The target is a plasmid stabilization protein from Bacteroidota: MAGRAIIWTHLARQQRRAVLSYWAKRNKSNFYSKKLLKTISQRTLQIAENPMLFRSANRSGVRAASLGNYTLFYKYNDLELVVLLFWDNRQDPEKLVKLLNK

The starting design is a 93-residue minibinder: MSERYVAISKDGRRYTREEVREAKRRFLEKYKRSKNPELRELAREVDAIYRRYAKDSIFQTIMELIAGKALAEGDPEKFLRAVRRAFEEYERR

Co-folded model of the target and the binder:
């Protein structure tokens, strides 16, 4: 069976880029950023294959999956996995609520 | 990153997800017994919010992150206020 297409919203791509750039700059090396990107890719493939593995959805069908210090917020249907946010858990969580209302 | 710590205080102390969950419970129980009647009522409101969203994993995640921030900053009273603000925003959906 063909897997779900993995789609990152503009905002989720920005959040992912910001995190990867932060680590590359802080470490003056791409080693950890490349490792983190592989981990993200593996987790999104895992979710795309079995999106109900992680916590139950809220009223809008949004689910959360943990990834270390980050949280993936996503929705899915039979054809697609849509990553809505790639959240750095150290950020202000009240800001997260506003983003989830989009 | 495979680190299990989700909050770090000003003095560098690190807290796991499980420690943050326990701190959330302790903050709530502490303020239910507060001498300040406004804090007691706020704690009851937050407890009701927790029960209302007991099976909403998204809002439970939000409350854990709020608790972690409050623990890291050493200001557990902010936990109560932040949860109520988050509830008000979340209910607008």
């Amino acid at each position: 069976m063909a897997g779900r297409a993995i789609i990152w919203t503009h905002l989720a791509r920005q959040q992912r880029r910001a995190v990867l750039s932060y680590w590359a700059k802080r470490n003056k090396s791409n080693f950890y950023s490349k490792k983190l990107l592989k981990t993200i890719s593996q987790r999104t493939l895992q979710i795309a294959e079995n999106p109900m593995l992680f916590r139950s959805a809220n009223r809008s069908g949004v689910r959360a999956a943990s990834l270390g210090n980050y949280t993936l917020f996503y929705k899915y249907n039979d054809l697609e996995l849509v990553v809505l946010l790639f959240w750095d858990n150290r950020q202000d969580p009240e800001k997260l609520v506003k983003l989830l209302n989009k | 990153m495979s680190e299990r710590y989700v909050a770090i205080s000003k003095d560098g102390r690190r807290y796991t997800r499980e420690e943050v969950r326990e701190a959330k419970r302790r903050f709530l129980e502490k303020y239910k017994r507060s001498k300040n009647p406004e804090l007691r009522e706020l704690a009851r409101e937050v407890d009701a919010i927790y029960r209302r969203y007991a099976k909403d994993s998204i809002f439970q995640t939000i409350m854990e992150l709020i608790a972690g921030k409050a623990l890291a900053e050493g200001d557990p009273e902010k936990f109560l206020r932040a949860v109520r603000r988050a509830f008000e925003e979340y209910e607008r959906r």

The site combines a target loop bearing Arg55 and Asn58, a strand surface with Val62, Ala64 and Phe73, and a helix where nonpolar Pro93, Val97 and Leu100 lie beside charged Glu94 and Lys98. The binder meets it mainly with helices 3 and 4.

All structures and binding effects here are computed, and none has been tested experimentally. Each design is compared with its parent, the best design up to that point.

## Design 1: Ala86Val and Glu89Gln

In binder helix 4, Ala86 grazes target Val97, while Glu89 rests against Val97 and Lys98 and makes a backbone hydrogen bond to Asn101. Our calculations indicate that Ala86Val with Glu89Gln disfavors complex formation. Val86 gains contact with target Glu94 and Val97, but Gln89 only skims that helix and loses the hydrogen bond. The added bulk may hold the helices slightly apart.

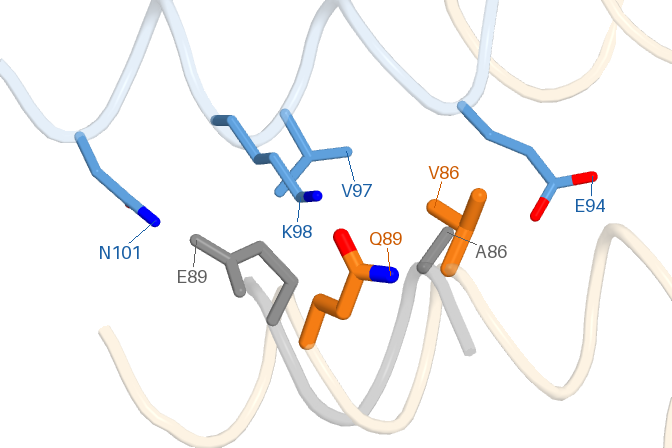
Ala86Val and Glu89Gln, with old side chains in gray, new ones in orange, and target Glu94, Val97, Lys98 and Asn101 in blue. In every panel, a dashed line is a polar contact in that particular model; a bond that most other predictions lack is treated as absent in the text.

## Design 2: Ile66Asp and Ala82His

Binder Ile66, in helix 3, lies against target Pro93, and Ala82, in helix 4, against target Glu94. With Ile66Asp and Ala82His installed, the design is predicted to be a far inferior binder. No reliable complex emerges. Burying a carboxylate against proline is probably costly, though histidine could also crowd the interface.

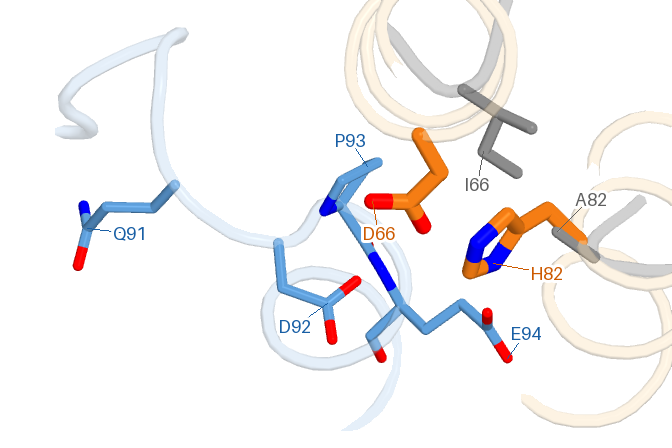
Ile66Asp and Ala82His laid onto the parent's pose, beside target Gln91, Asp92, Pro93 and Glu94.

## Design 3: Leu65Lys and Ala82Glu

Leu65, in binder helix 3, contacts target Asn89 and Pro93, and binder Ala82 meets Glu94. If Leu65Lys and Ala82Glu are made, binding is likely to be much poorer. The binder's placement becomes uncertain. Plausibly, lysine brings charge into a nonpolar contact while glutamate repels target Glu94.

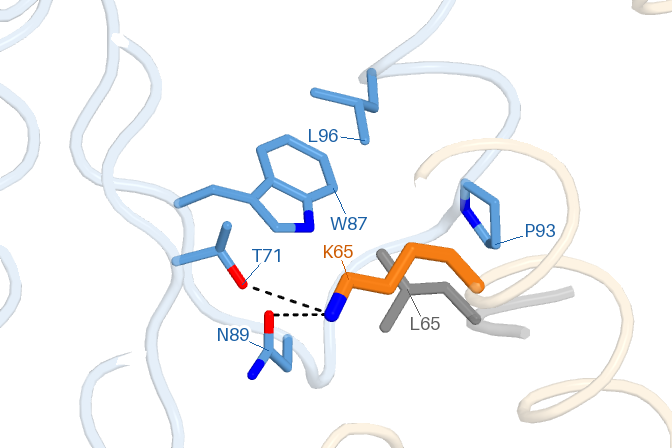
Leu65Lys among target Thr71, Trp87, Asn89, Pro93 and Leu96.

## Design 4: Val6Ser and Asp56Met

Both positions lie in binder loops: Val6 has no persistent partner, and Asp56 leans on target Asn58. The model suggests that Val6Ser with Asp56Met leaves affinity far lower than before. There are no trustworthy new contacts to explain this. Aspartate often stabilizes the start of a helix, so its loss might unsettle helix 3.

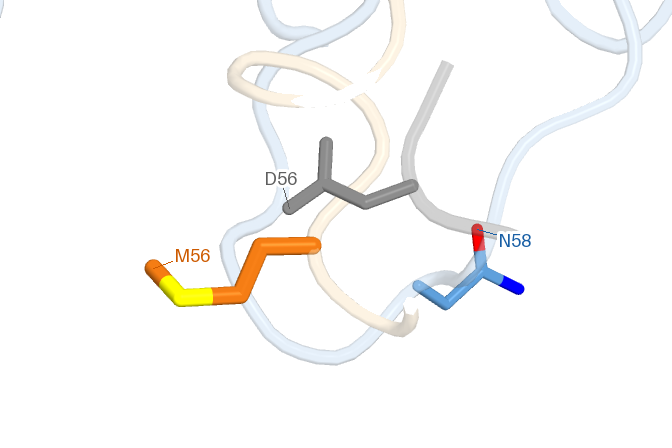
Asp56Met beside target Asn58.

## Design 5: Glu3Leu and Ile62Ser

Glu3, in the binder's N-terminal loop, brushes target Gly68, while Ile62, in helix 3, covers target Val97 and Leu100. The Glu3Leu, Ile62Ser variant is predicted to engage the target much less strongly than the parent, and its bound position is unresolved. A small polar serine would leave the hydrophobic patch poorly covered, although its effect is not isolated.

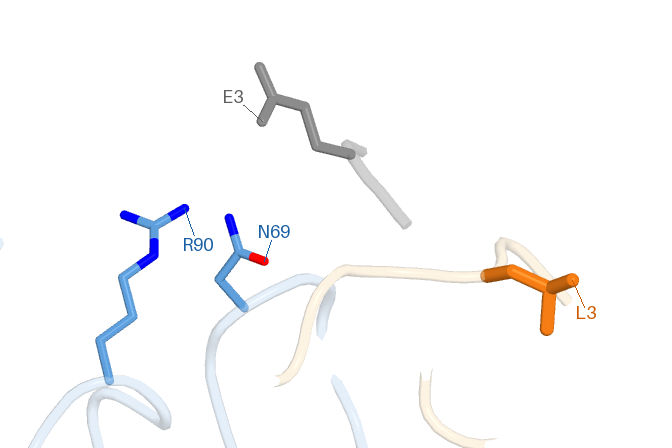
Glu3Leu superimposed on the parent's pose, with target Asn69 and Arg90.

## Design 6: Asp56Tyr and Leu65Ile

The parent's Asp56 touches target Asn58, and its Leu65 touches Asn89 and Pro93. Our calculations indicate that Asp56Tyr with Leu65Ile disfavors association. Tyr56 finds no lasting contact, and Ile65 trades target Pro93 for Thr71 and Phe73. Binder Ile58 also loses target Arg63, and Glu89 loses target Val97 and Asn101, suggesting that the whole binder sits differently.

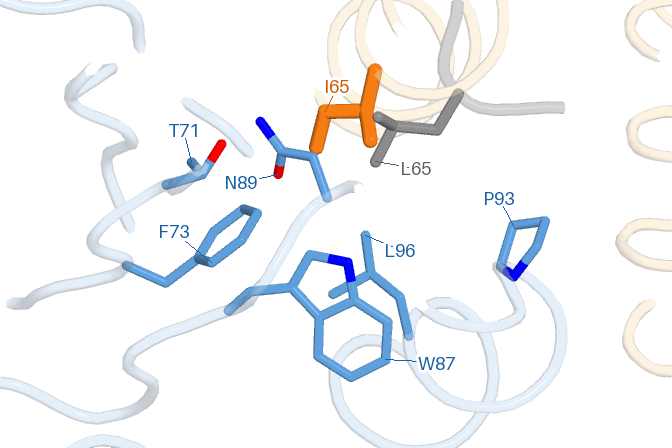
Leu65Ile with target Thr71, Phe73, Asn89 and Pro93.

## Design 7: Ile58Met and Arg85Lys

Ile58, early in binder helix 3, nestles among target Asn58, Val62, Arg63, Ala64 and Phe73. Arg85, in helix 4, forms a salt bridge with target Glu94. With Ile58Met and Arg85Lys installed, a much inferior binder is expected. No dependable binding mode appears. Although both substitutions look conservative, methionine may fit the pocket badly, and lysine may not reproduce arginine's reach.

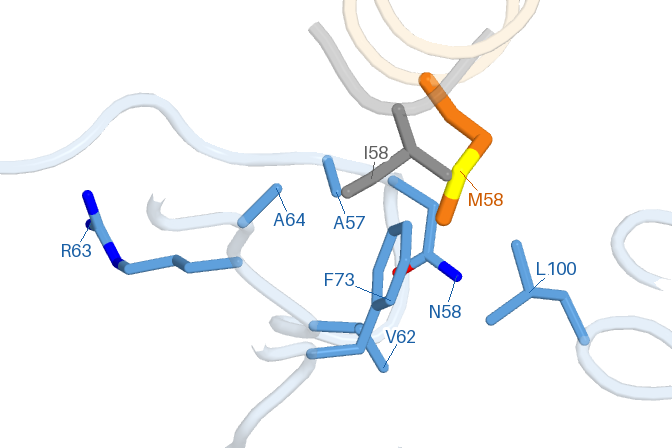
Ile58Met amid target Asn58, Val62, Arg63, Ala64 and Phe73.

## Design 8: Met1Phe and Ile58Trp

The binder's terminal Met1 makes no regular target contact, whereas Ile58 occupies the pocket just described. If Met1Phe and Ile58Trp are made, binding is likely to be far poorer. The complex cannot be modelled with confidence. The simplest inference is that tryptophan is too large for the pocket.

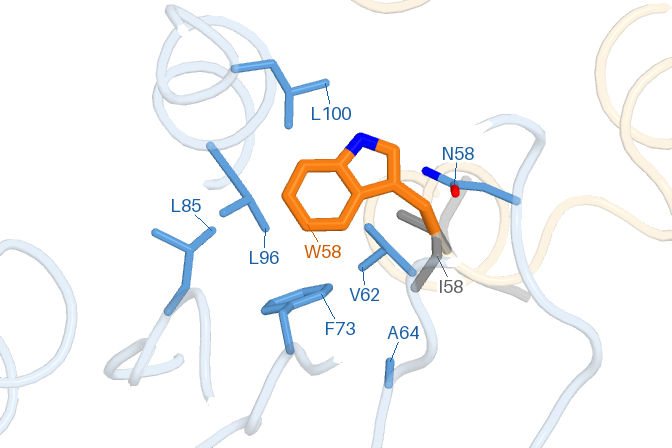
Ile58Trp with target Val62, Ala64, Phe73, Leu85 and Leu100.

## Design 9: Leu65Tyr and Arg93Val

Binder Leu65 sits against target Asn89 and Pro93, and the C-terminal Arg93 hydrogen-bonds to target Ser60. The model suggests that Leu65Tyr with Arg93Val leaves affinity much lower. Without a credible bound structure, crowding by tyrosine and loss of the terminal hydrogen bond both remain possible causes.

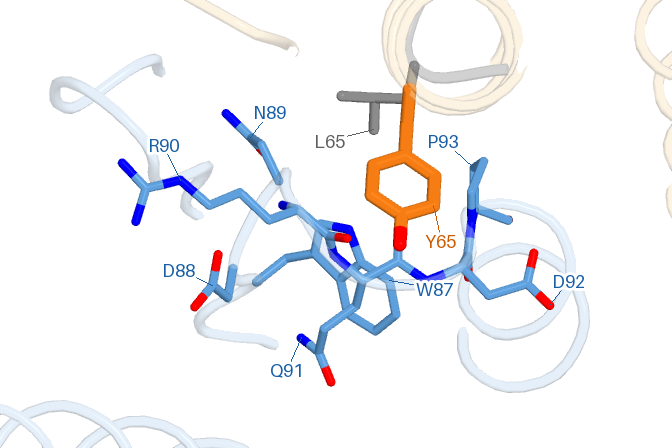
Leu65Tyr overlaid on the parent's pose, along target residues Trp87 to Pro93.

## Design 10: Arg4Phe and Ile58Val

Arg4, in the binder's N-terminal loop, has no settled partner, and Ile58 fills the pocket by target Val62 and Phe73. The Arg4Phe, Ile58Val variant is predicted to engage the target more strongly than the parent. Phe4 reaches target Ser66, and Val58 keeps the pocket contacts except Ala64. Given the methionine and tryptophan results, this pocket seems to suit a compact, branched side chain, though neither substitution is tested alone. Both are carried forward.

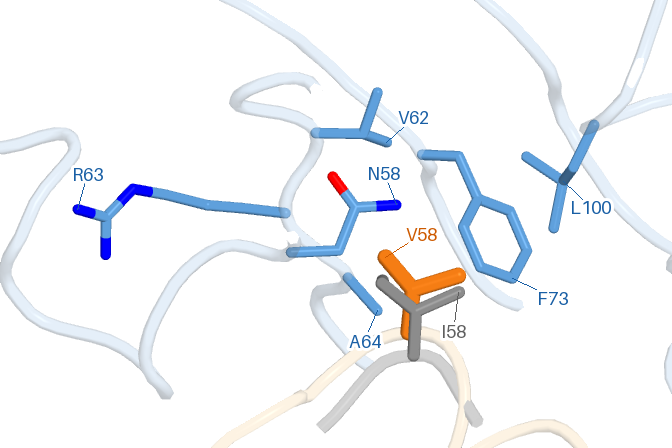
Ile58Val surrounded by target Asn58, Val62, Arg63, Ala64 and Phe73.

## Design 11: Arg17Phe and Leu65Tyr

Arg17, in binder helix 1, lies near the similarly charged target Arg55, while Leu65 meets target Asn89 and Pro93. Our calculations indicate that Arg17Phe with Leu65Tyr strongly disfavors complex formation. Phe17 just reaches target Ser66. Tyr65 hydrogen-bonds to target Thr71 and Asn89, but binder Ile62 loses Leu100. Both tyrosine designs at position 65 fare badly, suggesting that the ring disturbs packing more than its hydrogen bonds repay.

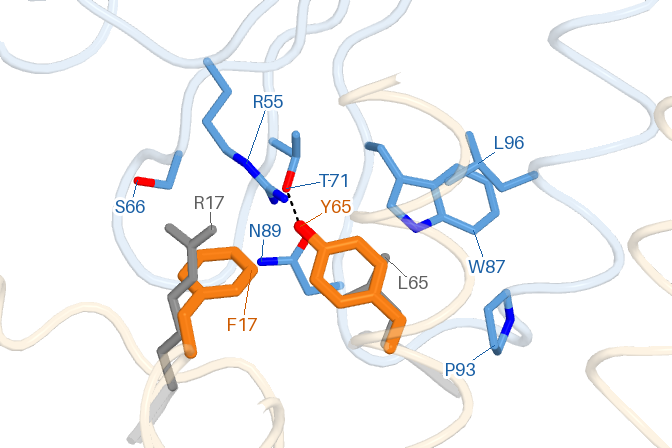
Arg17Phe and Leu65Tyr with target Arg55, Ser66, Thr71, Asn89 and Pro93.

## Design 12: Phe4Leu and Asp11Asn

Binder Phe4 rests on target Ser66, and the binder's loop residue Asp11 has no consistent contact. With Phe4Leu and Asp11Asn installed, the design is expected to be an equivalent binder. Neither new residue holds on to the target, so the Ser66 contact seems to contribute little. The parent is retained.

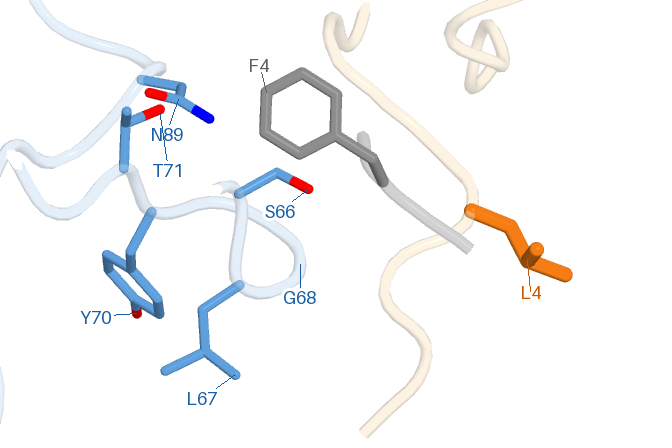
Phe4Leu near target Ser66, Leu67 and Gly68.

## Design 13: Ile62Leu and Tyr90Ile

In this parent, Ile62 contacts target Leu96, Val97 and Leu100. Tyr90, in helix 4, hydrogen-bonds to target Asn58 and lies against Val97. If Ile62Leu and Tyr90Ile are made, binding is likely to be poorer. Leu62 exchanges target Leu100 for Pro93, Ile90 makes only glancing contacts, and binder Glu89 slips off target Lys98. Isoleucine lacks tyrosine's length and hydroxyl, which may explain part of the loss.

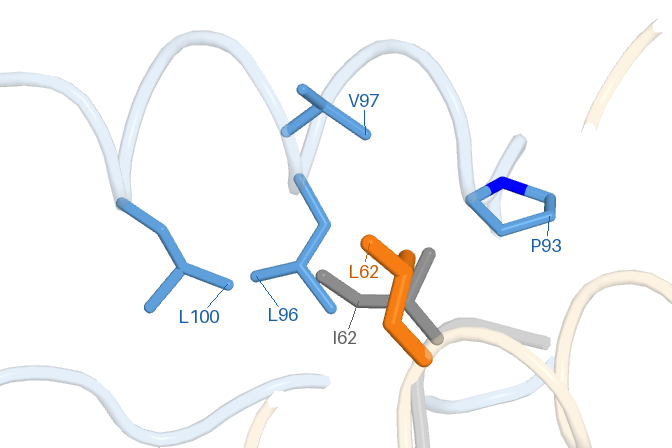
Ile62Leu against target Pro93, Leu96, Val97 and Leu100.

## Design 14: Arg85Glu and Glu89Asp

Binder Arg85 pairs with target Glu94, and Glu89 lies across target Val97 and Lys98. The model suggests that Arg85Glu with Glu89Asp leaves affinity far lower. Glu85 now faces a like charge, and the shorter Asp89 keeps only the backbone hydrogen bond to target Asn101. Binder Glu64 loses its salt bridge to target Arg55, and binder Tyr90 loses Val97. Repulsion and reduced packing probably act together.

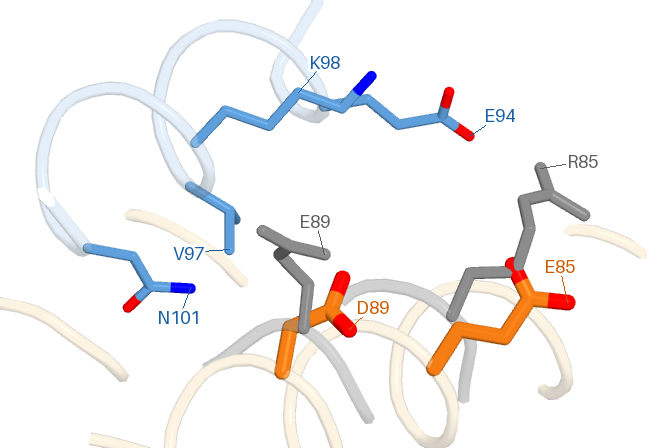
Arg85Glu and Glu89Asp opposite target Glu94, Val97, Lys98 and Asn101.

## Design 15: Ala7Ser and Lys69His

Ala7, in the binder's N-terminal loop, lacks a stable contact, while Lys69, in helix 3, touches target Pro93. The Ala7Ser, Lys69His variant is predicted to engage the target more strongly than the parent. Ser7 grazes target Asn69. His69 lies against target Arg90 and Pro93 and hydrogen-bonds to the backbone of Asn89 and Gln91. Its compact ring, able to donate and accept hydrogen bonds, plausibly suits this loop, though serine may share the credit. Both are kept.

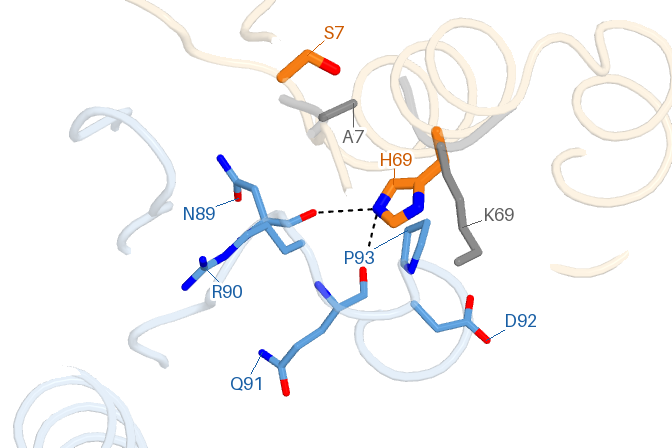
Lys69His and Ala7Ser with target residues Asn89 to Pro93.

## Design 16: Val6Phe and Ser9Glu

Binder Val6 lightly touches target Asn69 and Asn89, and Ser9, in the binder's first strand, has no fixed partner. Our calculations indicate that Val6Phe with Ser9Glu favors complex formation. Phe6 makes only faint contacts, but Glu9 hydrogen-bonds to target Asn69 through backbone and side chain. Binder Phe4 gains target Arg43 and Leu67, and Ser7 pairs backbone to backbone with target Gly68, although binder Arg93 loses Asn101. The substitutions appear to seat the N-terminal segment more closely, and both pass into the parent.

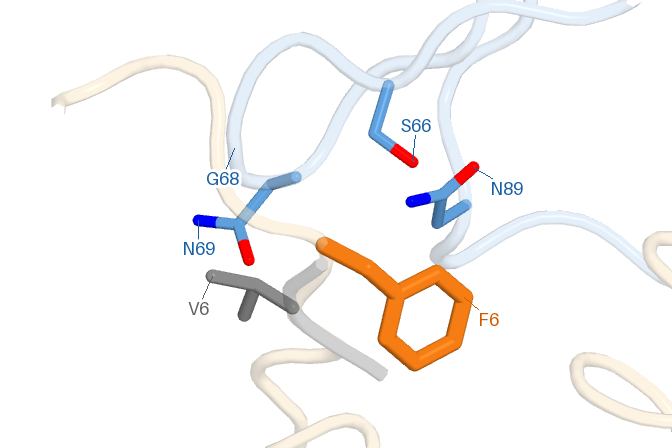
Val6Phe near target Ser66, Gly68, Asn69 and Asn89.

## Design 17: Phe4Met and Arg17Leu

Binder Phe4 now contacts target Thr39, Gln42, Arg43 and Leu67, while Arg17 hydrogen-bonds to target Ser66 near Arg55. With Phe4Met and Arg17Leu installed, the design is predicted to bind about equally well. Met4 keeps those contacts except Gln42, Leu17 has no lasting partner, and binder Arg93 is no longer close to target Arg59. Relief of charge repulsion may offset the lost contacts. The parent stands.

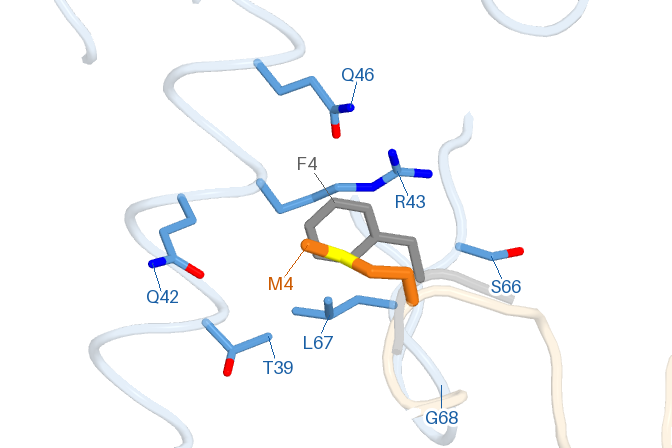
Phe4Met with target Thr39, Gln42, Arg43 and Leu67.

## What the target wants

The best overall is design 16, which carries Arg4Phe, Val6Phe, Ala7Ser, Ser9Glu, Ile58Val and Lys69His. Its interface is modelled with confidence, and it is predicted to bind far better than the starting design.

Its sequence is: MSEFYFSIEKDGRRYTREEVREAKRRFLEKYKRSKNPELRELAREVDAIYRRYAKDSVFQTIMELIAGHALAEGDPEKFLRAVRRAFEEYERR

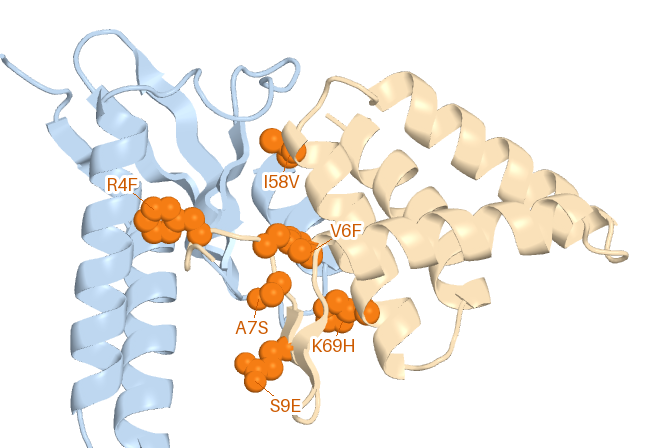
The final complex, with the target pale blue, the binder pale orange and the substituted side chains as orange spheres.

The predictions favor a core of modestly sized aliphatic residues on binder helix 3: Val58 in the pocket by target Val62 and Phe73, Ile62 over target Val97 and Leu100, and Leu65 and Ile66 against target Pro93. Around it, they favor keeping binder Arg85 and Glu64 opposite target Glu94 and Arg55, and the long side chains of binder Glu89 and Tyr90 over target Val97.

At the edges, they favor hydrogen bonds to target loops, from binder His69 to the backbone of Asn89 and Gln91, and from binder Ser7 and Glu9 to Gly68 and Asn69. Binder position 4 appears to accept several hydrophobic side chains.

Since the substitutions come in pairs, single-residue rules remain inferences. The predictions argue against enlarging binder position 58, placing charged or small polar residues in the core, putting tyrosine at 65, shortening 89 or 90, and setting an acid opposite target Glu94.